# Replacements in a minibinder against ribosomal protein uL18

The target was large ribosomal subunit protein uL18 from Lactobacillus delbrueckii subsp. bulgaricus.

Target sequence: MISKPDKNKLRLKRHRRVRGKISGTAERPRLSVFRSNTNIYAQLIDDVAGVTLASASTLDKSVSKDATKVEQAQAVGKAIAEAGKAKGITEVVFDRGGYIYHGRVKALADAARENGLEF

Starting binder: SIEETVERLRQALEEGNYTDEQLIEIAKGFDGFDTPRQRRNFVYMVKWAVENGEVEKLLQFFADQ

Modelled complex:
């Protein structure tokens, strides 16, 4: 009638999550991505201080809404790279935020690299 | 709701006594994230938005779904 969750399975699930740790610092921040249906948001995060050092998204005025979604993602990648460089940041750790590395996420990352971020 | 969750996070940030882990716990009030990493990233988005006066832009980002 009732079934009880397998405690070993739950423990293994939590263990698997911990194995995927990615962390940023002020010197090498974490480039993090959020993607919605129509927008994409990038951050440079210092996980030691618990703050965002720079941010860019498709809602920024510099990002054309007339462009394709891929082109908009490229513009965000350029913008976050420029914001990072303005703060003396060149090296980052990429965190795709659980998204598959293709499409808009890949376009953002490629543009960030093309504009001077190293990861 | 995203509006309720962001407001709770804003209040917690104003108080200044919350760890990141406690803020991530508050972020569970919005069930659009499946992993602790997504919630942590969202907490940092909110910190940025509050500090830089961009909360309305953040809410608009999530409203476009």
């Amino acid at each position: 009638m009732i079934s009880k969750p397998d405690k070993n399975k739950l423990r293994l699930k939590r263990h698997r999550r911990v194995r995927g740790k990615i962390s940023g610092t002020a010197e090498r921040p974490r480039l993090s991505v959020f993607r919605s249906n129509t927008n994409i948001y990038a951050q440079l995060i210092d996980d030691v201080a618990g703050v965002t050092l720079a941010s860019a998204s498709t809602l920024d005025k510099s990002v054309s809404k007339d462009a394709t979604k891929v082109e908009q993602a490229q513009a965000v990648g350029k913008a976050i790279a420029e914001a990072g460089k303005a703060k003396g940041i060149t090296e980052v750790v990429f965190d795709r935020g659980g998204y598959i590395y293709h499409g808009r996420v890949k376009a953002l990352a490629d543009a960030a690299r093309e504009n001077g971020l190293e990861f | 709701s995203i509006e309720e969750t962001v407001e709770r996070l804003r209040q917690a940030l104003e108080e200044g006594n919350y760890t990141d882990e406690q803020l991530i716990e508050i972020a569970k009030g919005f069930d659009g994230f499946d992993t602790p990493r997504q919630r942590r990233n969202f907490v940092y988005m909110v910190k940025w938005a509050v500090e830089n006066g961009e909360v309305e832009k953040l809410l608009q980002f999530f409203a476009d779904q």

All structures were computed, and every outcome came from comparing predicted interfaces rather than from measurement.

## Trial 1: isoleucine in place of Tyr44

Binder Tyr44, in helix 3, lay against target Ile45 and Gly50, its backbone hydrogen-bonded to Thr52. As far as predicted binding went, isoleucine was strongly detrimental. It kept only the Ile45 contact, and binder Trp48 lost target Leu53 and Ala54. The broad ring probably helped seat the helix on the target's strands.

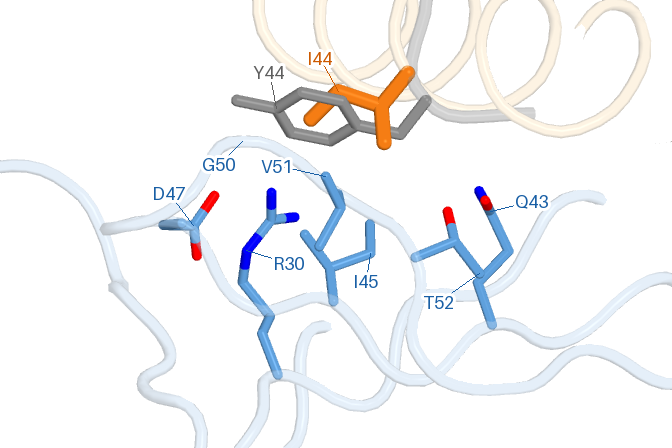
Isoleucine (orange) in place of Tyr44 (gray), with target residues in blue, including Ile45, Gly50 and Thr52. In every panel, a dashed line is a polar contact in that particular model; the description keeps to bonds found in a majority of the models.

## Trial 2: serine in place of Pro36

Binder Pro36, in helix 3, had no consistent partner on the target. No effect on affinity was expected from serine. It too stayed unengaged, which may explain the tolerance, although binder Asp64 gained hydrogen bonds to target Asn37 and Thr38. Proline was kept.

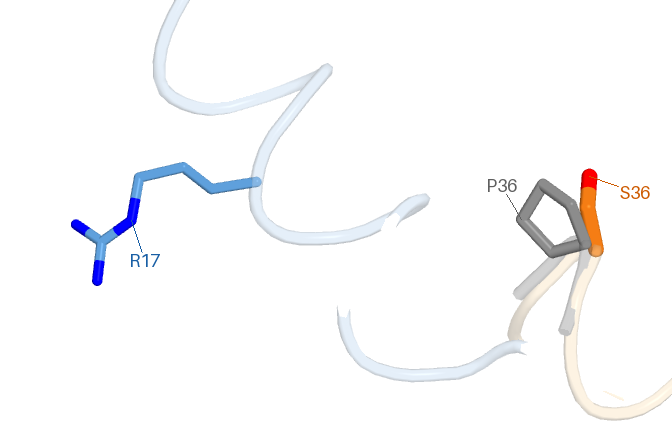
Serine in place of Pro36, with target Arg17.

## Trial 3: asparagine in place of Phe61

Binder Phe61, in helix 4, rested on target Phe34, Asn39, Ile40 and Tyr41. The modelled complex bearing asparagine was likely looser than that of the working design. Asn61 touched target Leu59 and hydrogen-bonded to Ser57 and, through its backbone, to Ser36 and Asn39. These bonds apparently did not repay the lost hydrophobic packing.

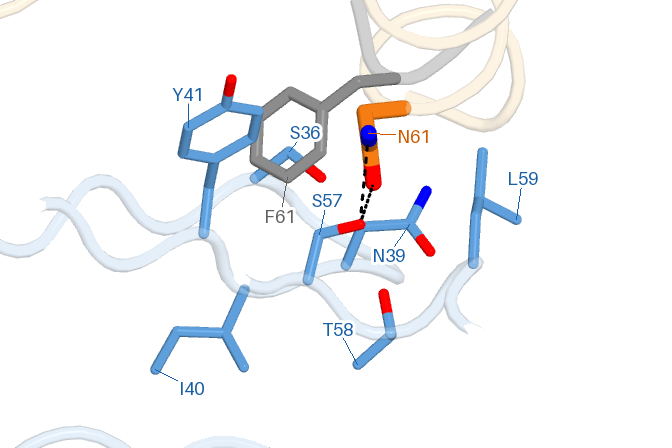
Asparagine in place of Phe61, with target Ser36, Asn39, Ser57 and Leu59.

## Trial 4: leucine in place of Phe61

This replacement again removed the binder's ring from the patch around target Phe34 and Tyr41. Next to the working design, the leucine variant was predicted to bind better. Leu61 kept target Asn39 and Tyr41, gave up Phe34 and Ile40, and reached Leu59. A smaller hydrophobic side chain seemed to fit better here. Leu61 entered the working design.

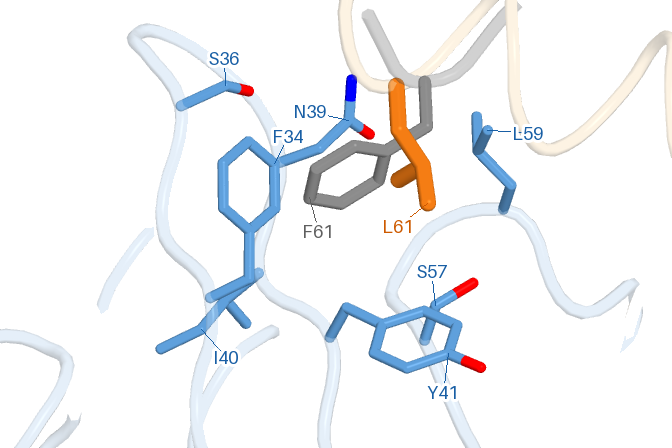
Leucine in place of Phe61, with target Phe34, Asn39, Tyr41 and Leu59.

## Trial 5: histidine in place of Asn41

Binder Asn41, in helix 3, hydrogen-bonded to target Arg30 and Ser32, and through its backbone to Gln43. Compared with the working design, histidine was predicted to reduce affinity sharply. Of those partners only Ser32 remained, and binder Tyr44 lost its bond to target Thr52. The ring was probably too bulky for this polar site.

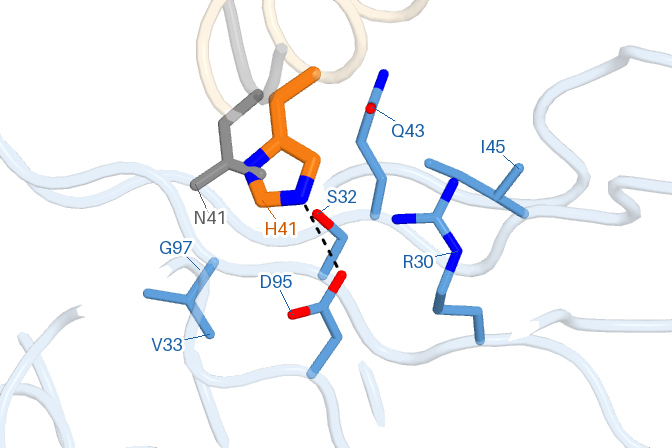
Histidine in place of Asn41, with target Arg30, Ser32 and Gln43.

## Trial 6: tyrosine in place of Leu61

Binder Leu61 touched target Asn39, Tyr41 and Leu59. For computed binding, tyrosine was detrimental. It recovered phenylalanine's packing partners and hydrogen-bonded to the backbone of target Phe34, but lost Leu59. Both aromatic residues trailed leucine, suggesting that shape mattered more than added contacts.

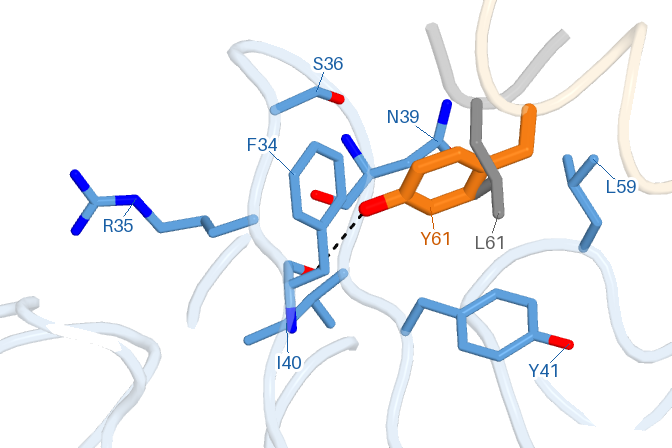
Tyrosine in place of Leu61, with target Phe34, Asn39, Tyr41 and Leu59.

## Trial 7: glutamate in place of Phe62

Binder Phe62, in helix 4, leaned on target Phe34. The predicted effect of glutamate on affinity was severely detrimental. Glu62 made no lasting target contact, though binder Leu61 now reached Phe34. A charge was presumably a poor substitute in this hydrophobic cluster.

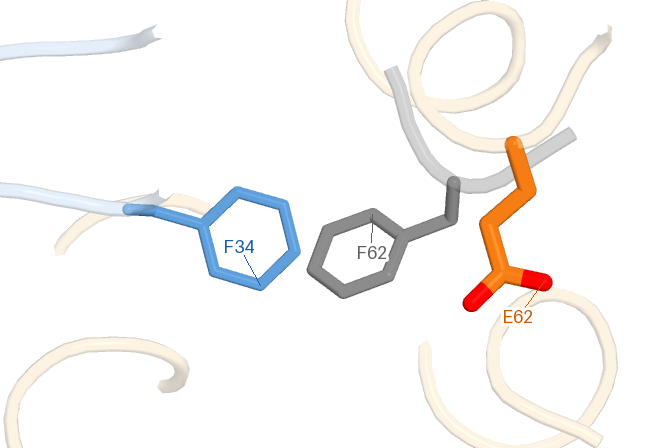
Glutamate in place of Phe62, with target Phe34.

## Trial 8: tryptophan in place of Asn41

Binder Asn41 still linked target Arg30, Ser32 and Gln43. With tryptophan, the computed complex was likely far looser than with the working design. The binder could not be placed reliably, so no new contacts could be read. Crowding was a plausible cause, as with histidine.

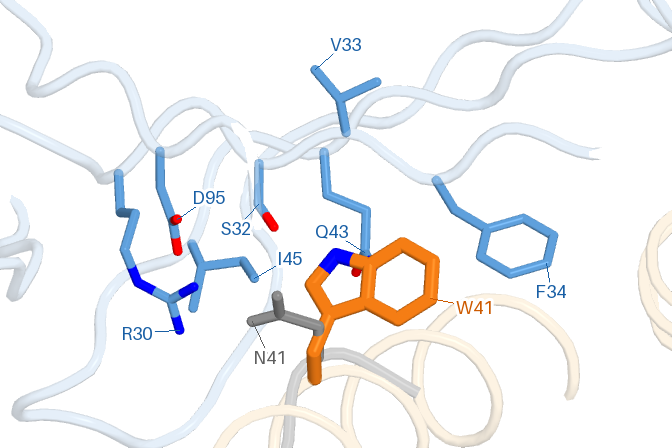
Tryptophan in place of Asn41, with target Arg30, Ser32, Phe34 and Gln43.

## Trial 9: serine in place of Gln60

Binder Gln60, in helix 4, sat against target Leu59. The serine variant and the working design were predicted to bind about equally well. Ser60 only grazed target Asn39 and Leu59, so glutamine's packing probably contributed little. Gln60 stayed.

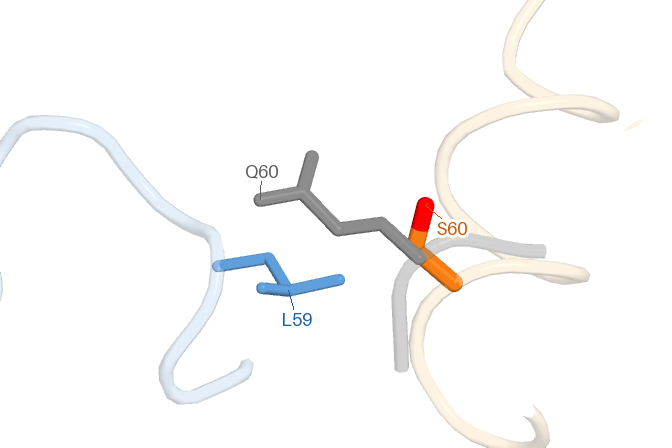
Serine in place of Gln60, with target Leu59.

## Trial 10: serine in place of Asn41

This replacement removed the binder amide that bonded to target Arg30 and Ser32. Compared with the working design, serine was predicted to enhance affinity. Ser41 kept both bonds and the backbone bond to target Gln43, while binder Phe33 regained a contact with target Phe34. The hydroxyl seemed to do the same job in less space. Ser41 was carried forward alongside Leu61.

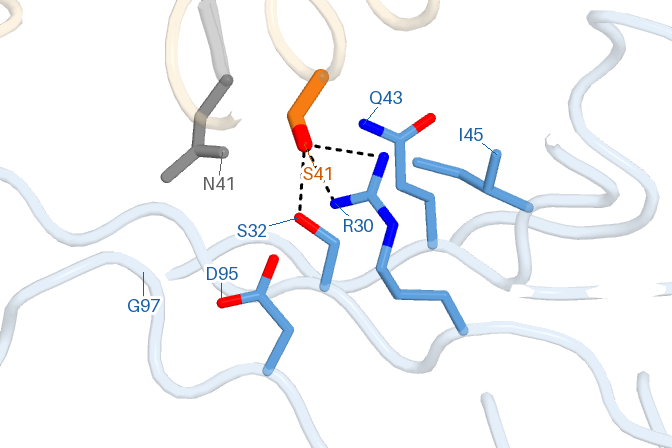
Serine in place of Asn41, with target Arg30, Ser32 and Gln43.

## Trial 11: glutamate in place of Pro36

Binder Pro36 still lacked a stable target contact. As far as modelled binding went, glutamate was neutral. Glu36 found no partner either, consistent with a position outside the interface, and was not adopted.

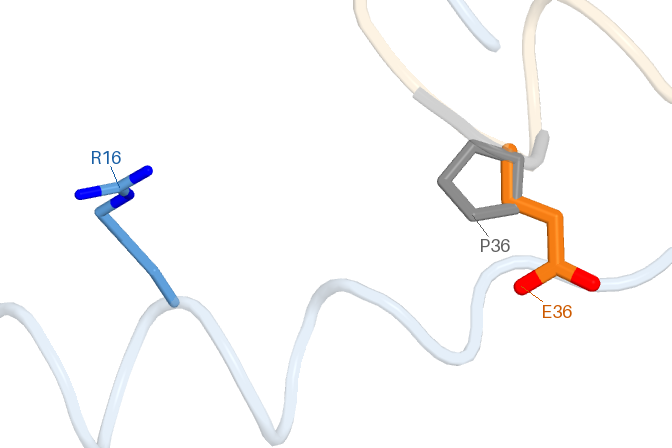
Glutamate in place of Pro36, with target Arg16.

## Trial 12: leucine in place of Arg37

Binder Arg37, in helix 3, formed a salt bridge with target Asp95 and lay against Ile22 and the like-charged Arg30. No effect on affinity was expected from leucine. Leu37 touched all three residues, and relief from repulsion may have offset the lost salt bridge. The working design kept arginine.

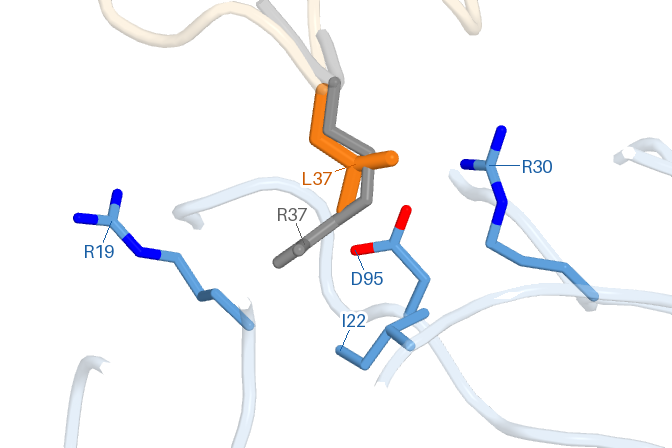
Leucine in place of Arg37, with target Ile22, Arg30 and Asp95.

## Trial 13: tyrosine in place of Arg37

Tyrosine replaced the same binder arginine, beside target Ile22, Arg30 and Asp95. The predicted complex was likely much looser than that of the working design. Tyr37 touched target Ile22 and Arg30 and hydrogen-bonded to the Ile22 backbone, but lost Asp95. Since leucine had managed without the salt bridge, the rigid ring's fit was the likelier problem.

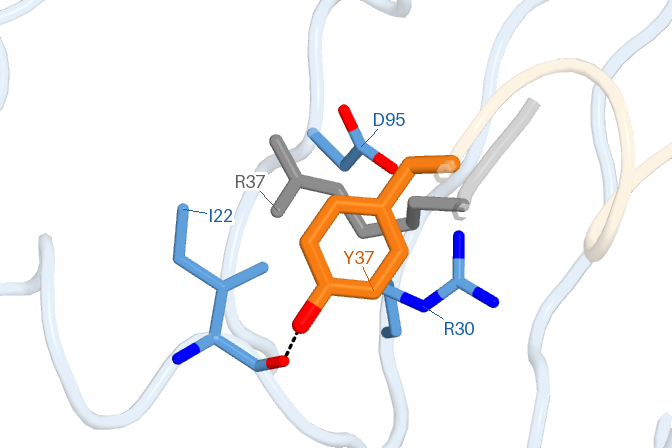
Tyrosine in place of Arg37, with target Ile22, Arg30 and Asp95.

## Trial 14: arginine in place of Gln38

Binder Gln38, in helix 3, hydrogen-bonded to the backbone of Gly97 in a target loop. Next to the working design, the arginine variant was predicted to bind worse. Arg38 kept that bond, so the contacts did not explain the decline.

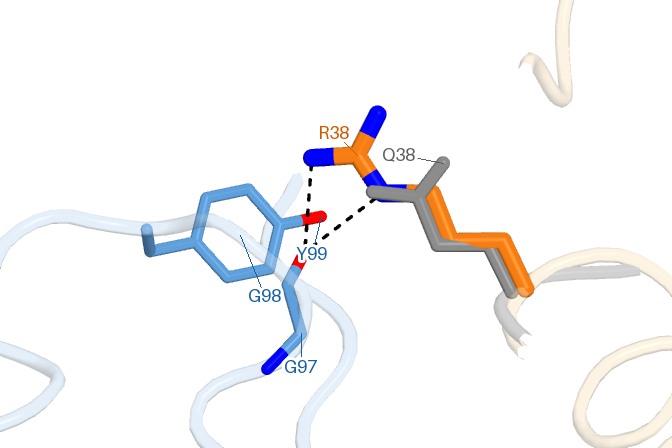
Arginine in place of Gln38, with target Gly97, Gly98 and Tyr99.

## Trial 15: leucine in place of Gln38

Leucine replaced the binder glutamine bonded to target Gly97. Relative to the working design, it was predicted to reduce affinity greatly. Leu38 merely brushed target Phe34 and Gly97. A shorter, nonpolar side chain could not bond to the loop's backbone and apparently offered little packing in return.

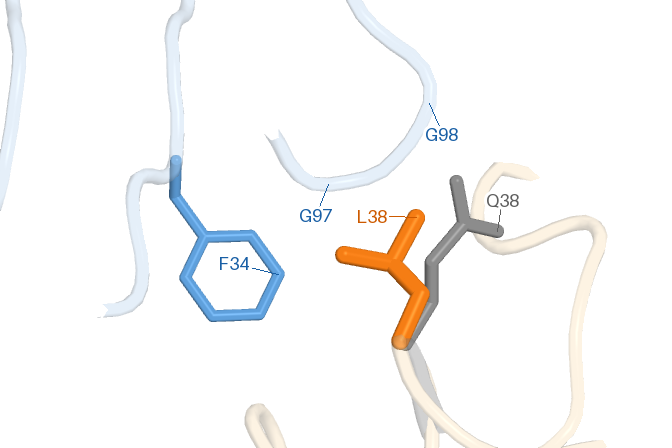
Leucine in place of Gln38, with target Phe34, Gly97 and Gly98.

## Trial 16: arginine in place of Lys57

Binder Lys57, in helix 4, lay along target Leu59 and formed a salt bridge with Asp60. For predicted binding, arginine was strongly detrimental. Arg57 retained both interactions, leaving the loss unexplained. Positive charge alone seemed insufficient.

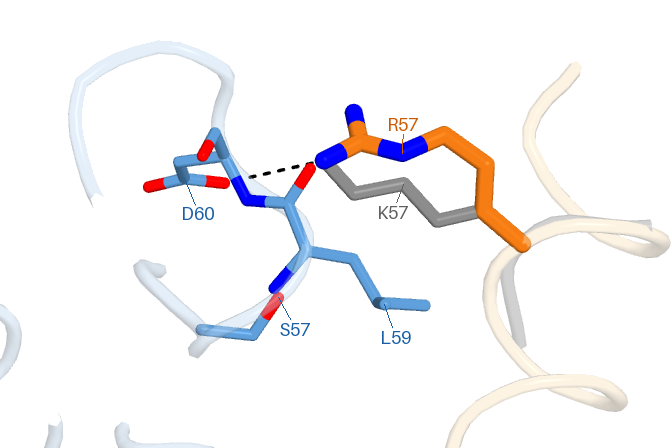
Arginine in place of Lys57, with target Ser57, Leu59 and Asp60.

## Trial 17: serine in place of Trp48

Binder Trp48, in helix 3, covered the target strand from Thr52 to Ser55 and hydrogen-bonded to Ser55. The computed effect of serine on affinity was heavily detrimental. Ser48 reached only target Thr52, probably being too small to replace the surface buried by the indole ring.

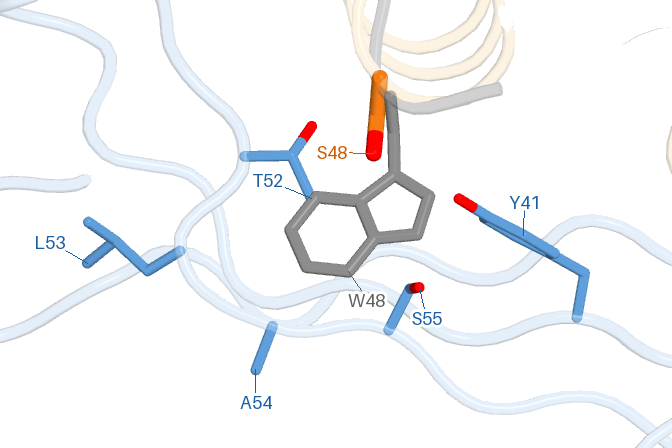
Serine in place of Trp48, with target Thr52, Leu53, Ala54 and Ser55.

## Trial 18: glutamate in place of Asp20

Binder Asp20, in helix 2, made only glancing contact with target Gly50. The modelled complex bearing glutamate was likely tighter than that of the working design. Glu20 had no persistent target contact. Elsewhere, binder Leu61 gained target Phe34, and binder Asp64 met target Ser36 and bonded backbone to backbone with Asn37. Binder Gln38, Lys47 and Leu61 lost hydrogen bonds to target Gly97, Gly50 and Ser36, respectively. The benefit may have come from a shifted pose, though the contacts gave no clear cause. Glu20 was kept.

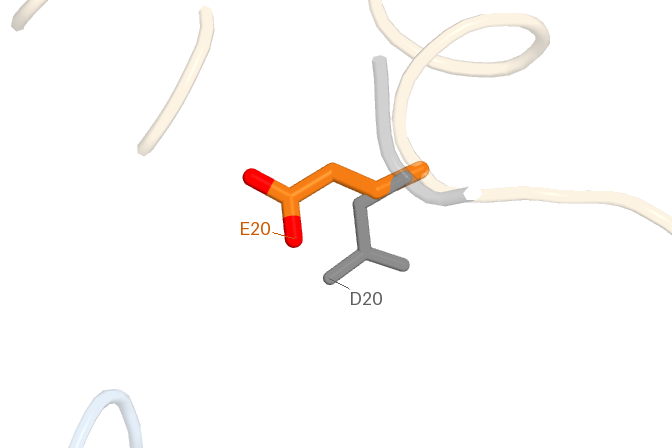
Glutamate in place of Asp20, with the previous binder laid onto the new pose and no target residue near enough to draw.

## What the predictions favored

The best design carried glutamate in place of Asp20, serine in place of Asn41 and leucine in place of Phe61. It was predicted to bind far better than the starting binder, with a confidently modelled interface.

Final binder: SIEETVERLRQALEEGNYTEEQLIEIAKGFDGFDTPRQRRSFVYMVKWAVENGEVEKLLQLFADQ

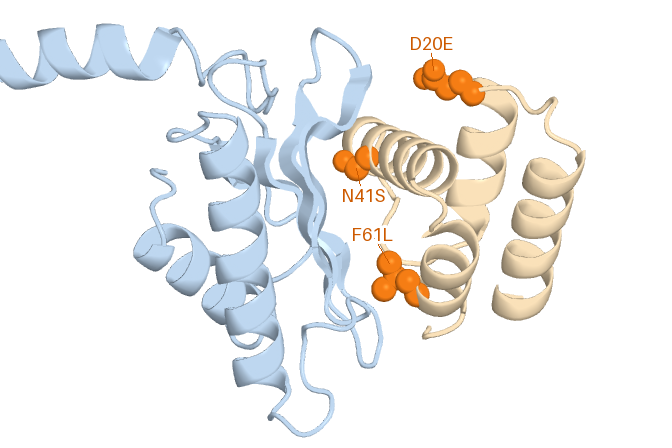
The final complex, with the target pale blue, the binder pale orange and the side chains that differ from the start as orange spheres.

Binder helices 3 and 4 carried most of the interface. On helix 3, the predictions favored large aromatics over the target's strands: Tyr44 on target Ile45 and Gly50, and Trp48 along Thr52 to Ser55. Position 41 did best with a small hydrogen-bonding side chain facing target Arg30 and Ser32. Position 37 accepted arginine or leucine. Glutamine was the best residue tried at 38, although its bond to target Gly97 was absent from the final model.

On helix 4, the predictions favored lysine at 57 beside target Asp60, a medium aliphatic side chain at 61 among target Phe34, Tyr41 and Leu59, and phenylalanine at 62 against Phe34. Binder Phe33, Met45, Asp64 and Gln65 also met the target but were never varied. Positions 36 and 60 tolerated the replacements tried, and glutamate at 20 seemed to help indirectly.

The predictions argued against rings at binder positions 41 and 61, tyrosine at 37, arginine at 38 or 57, leucine at 38, smaller side chains at 44 or 48, and trading hydrophobic packing for polar groups at 61 or 62.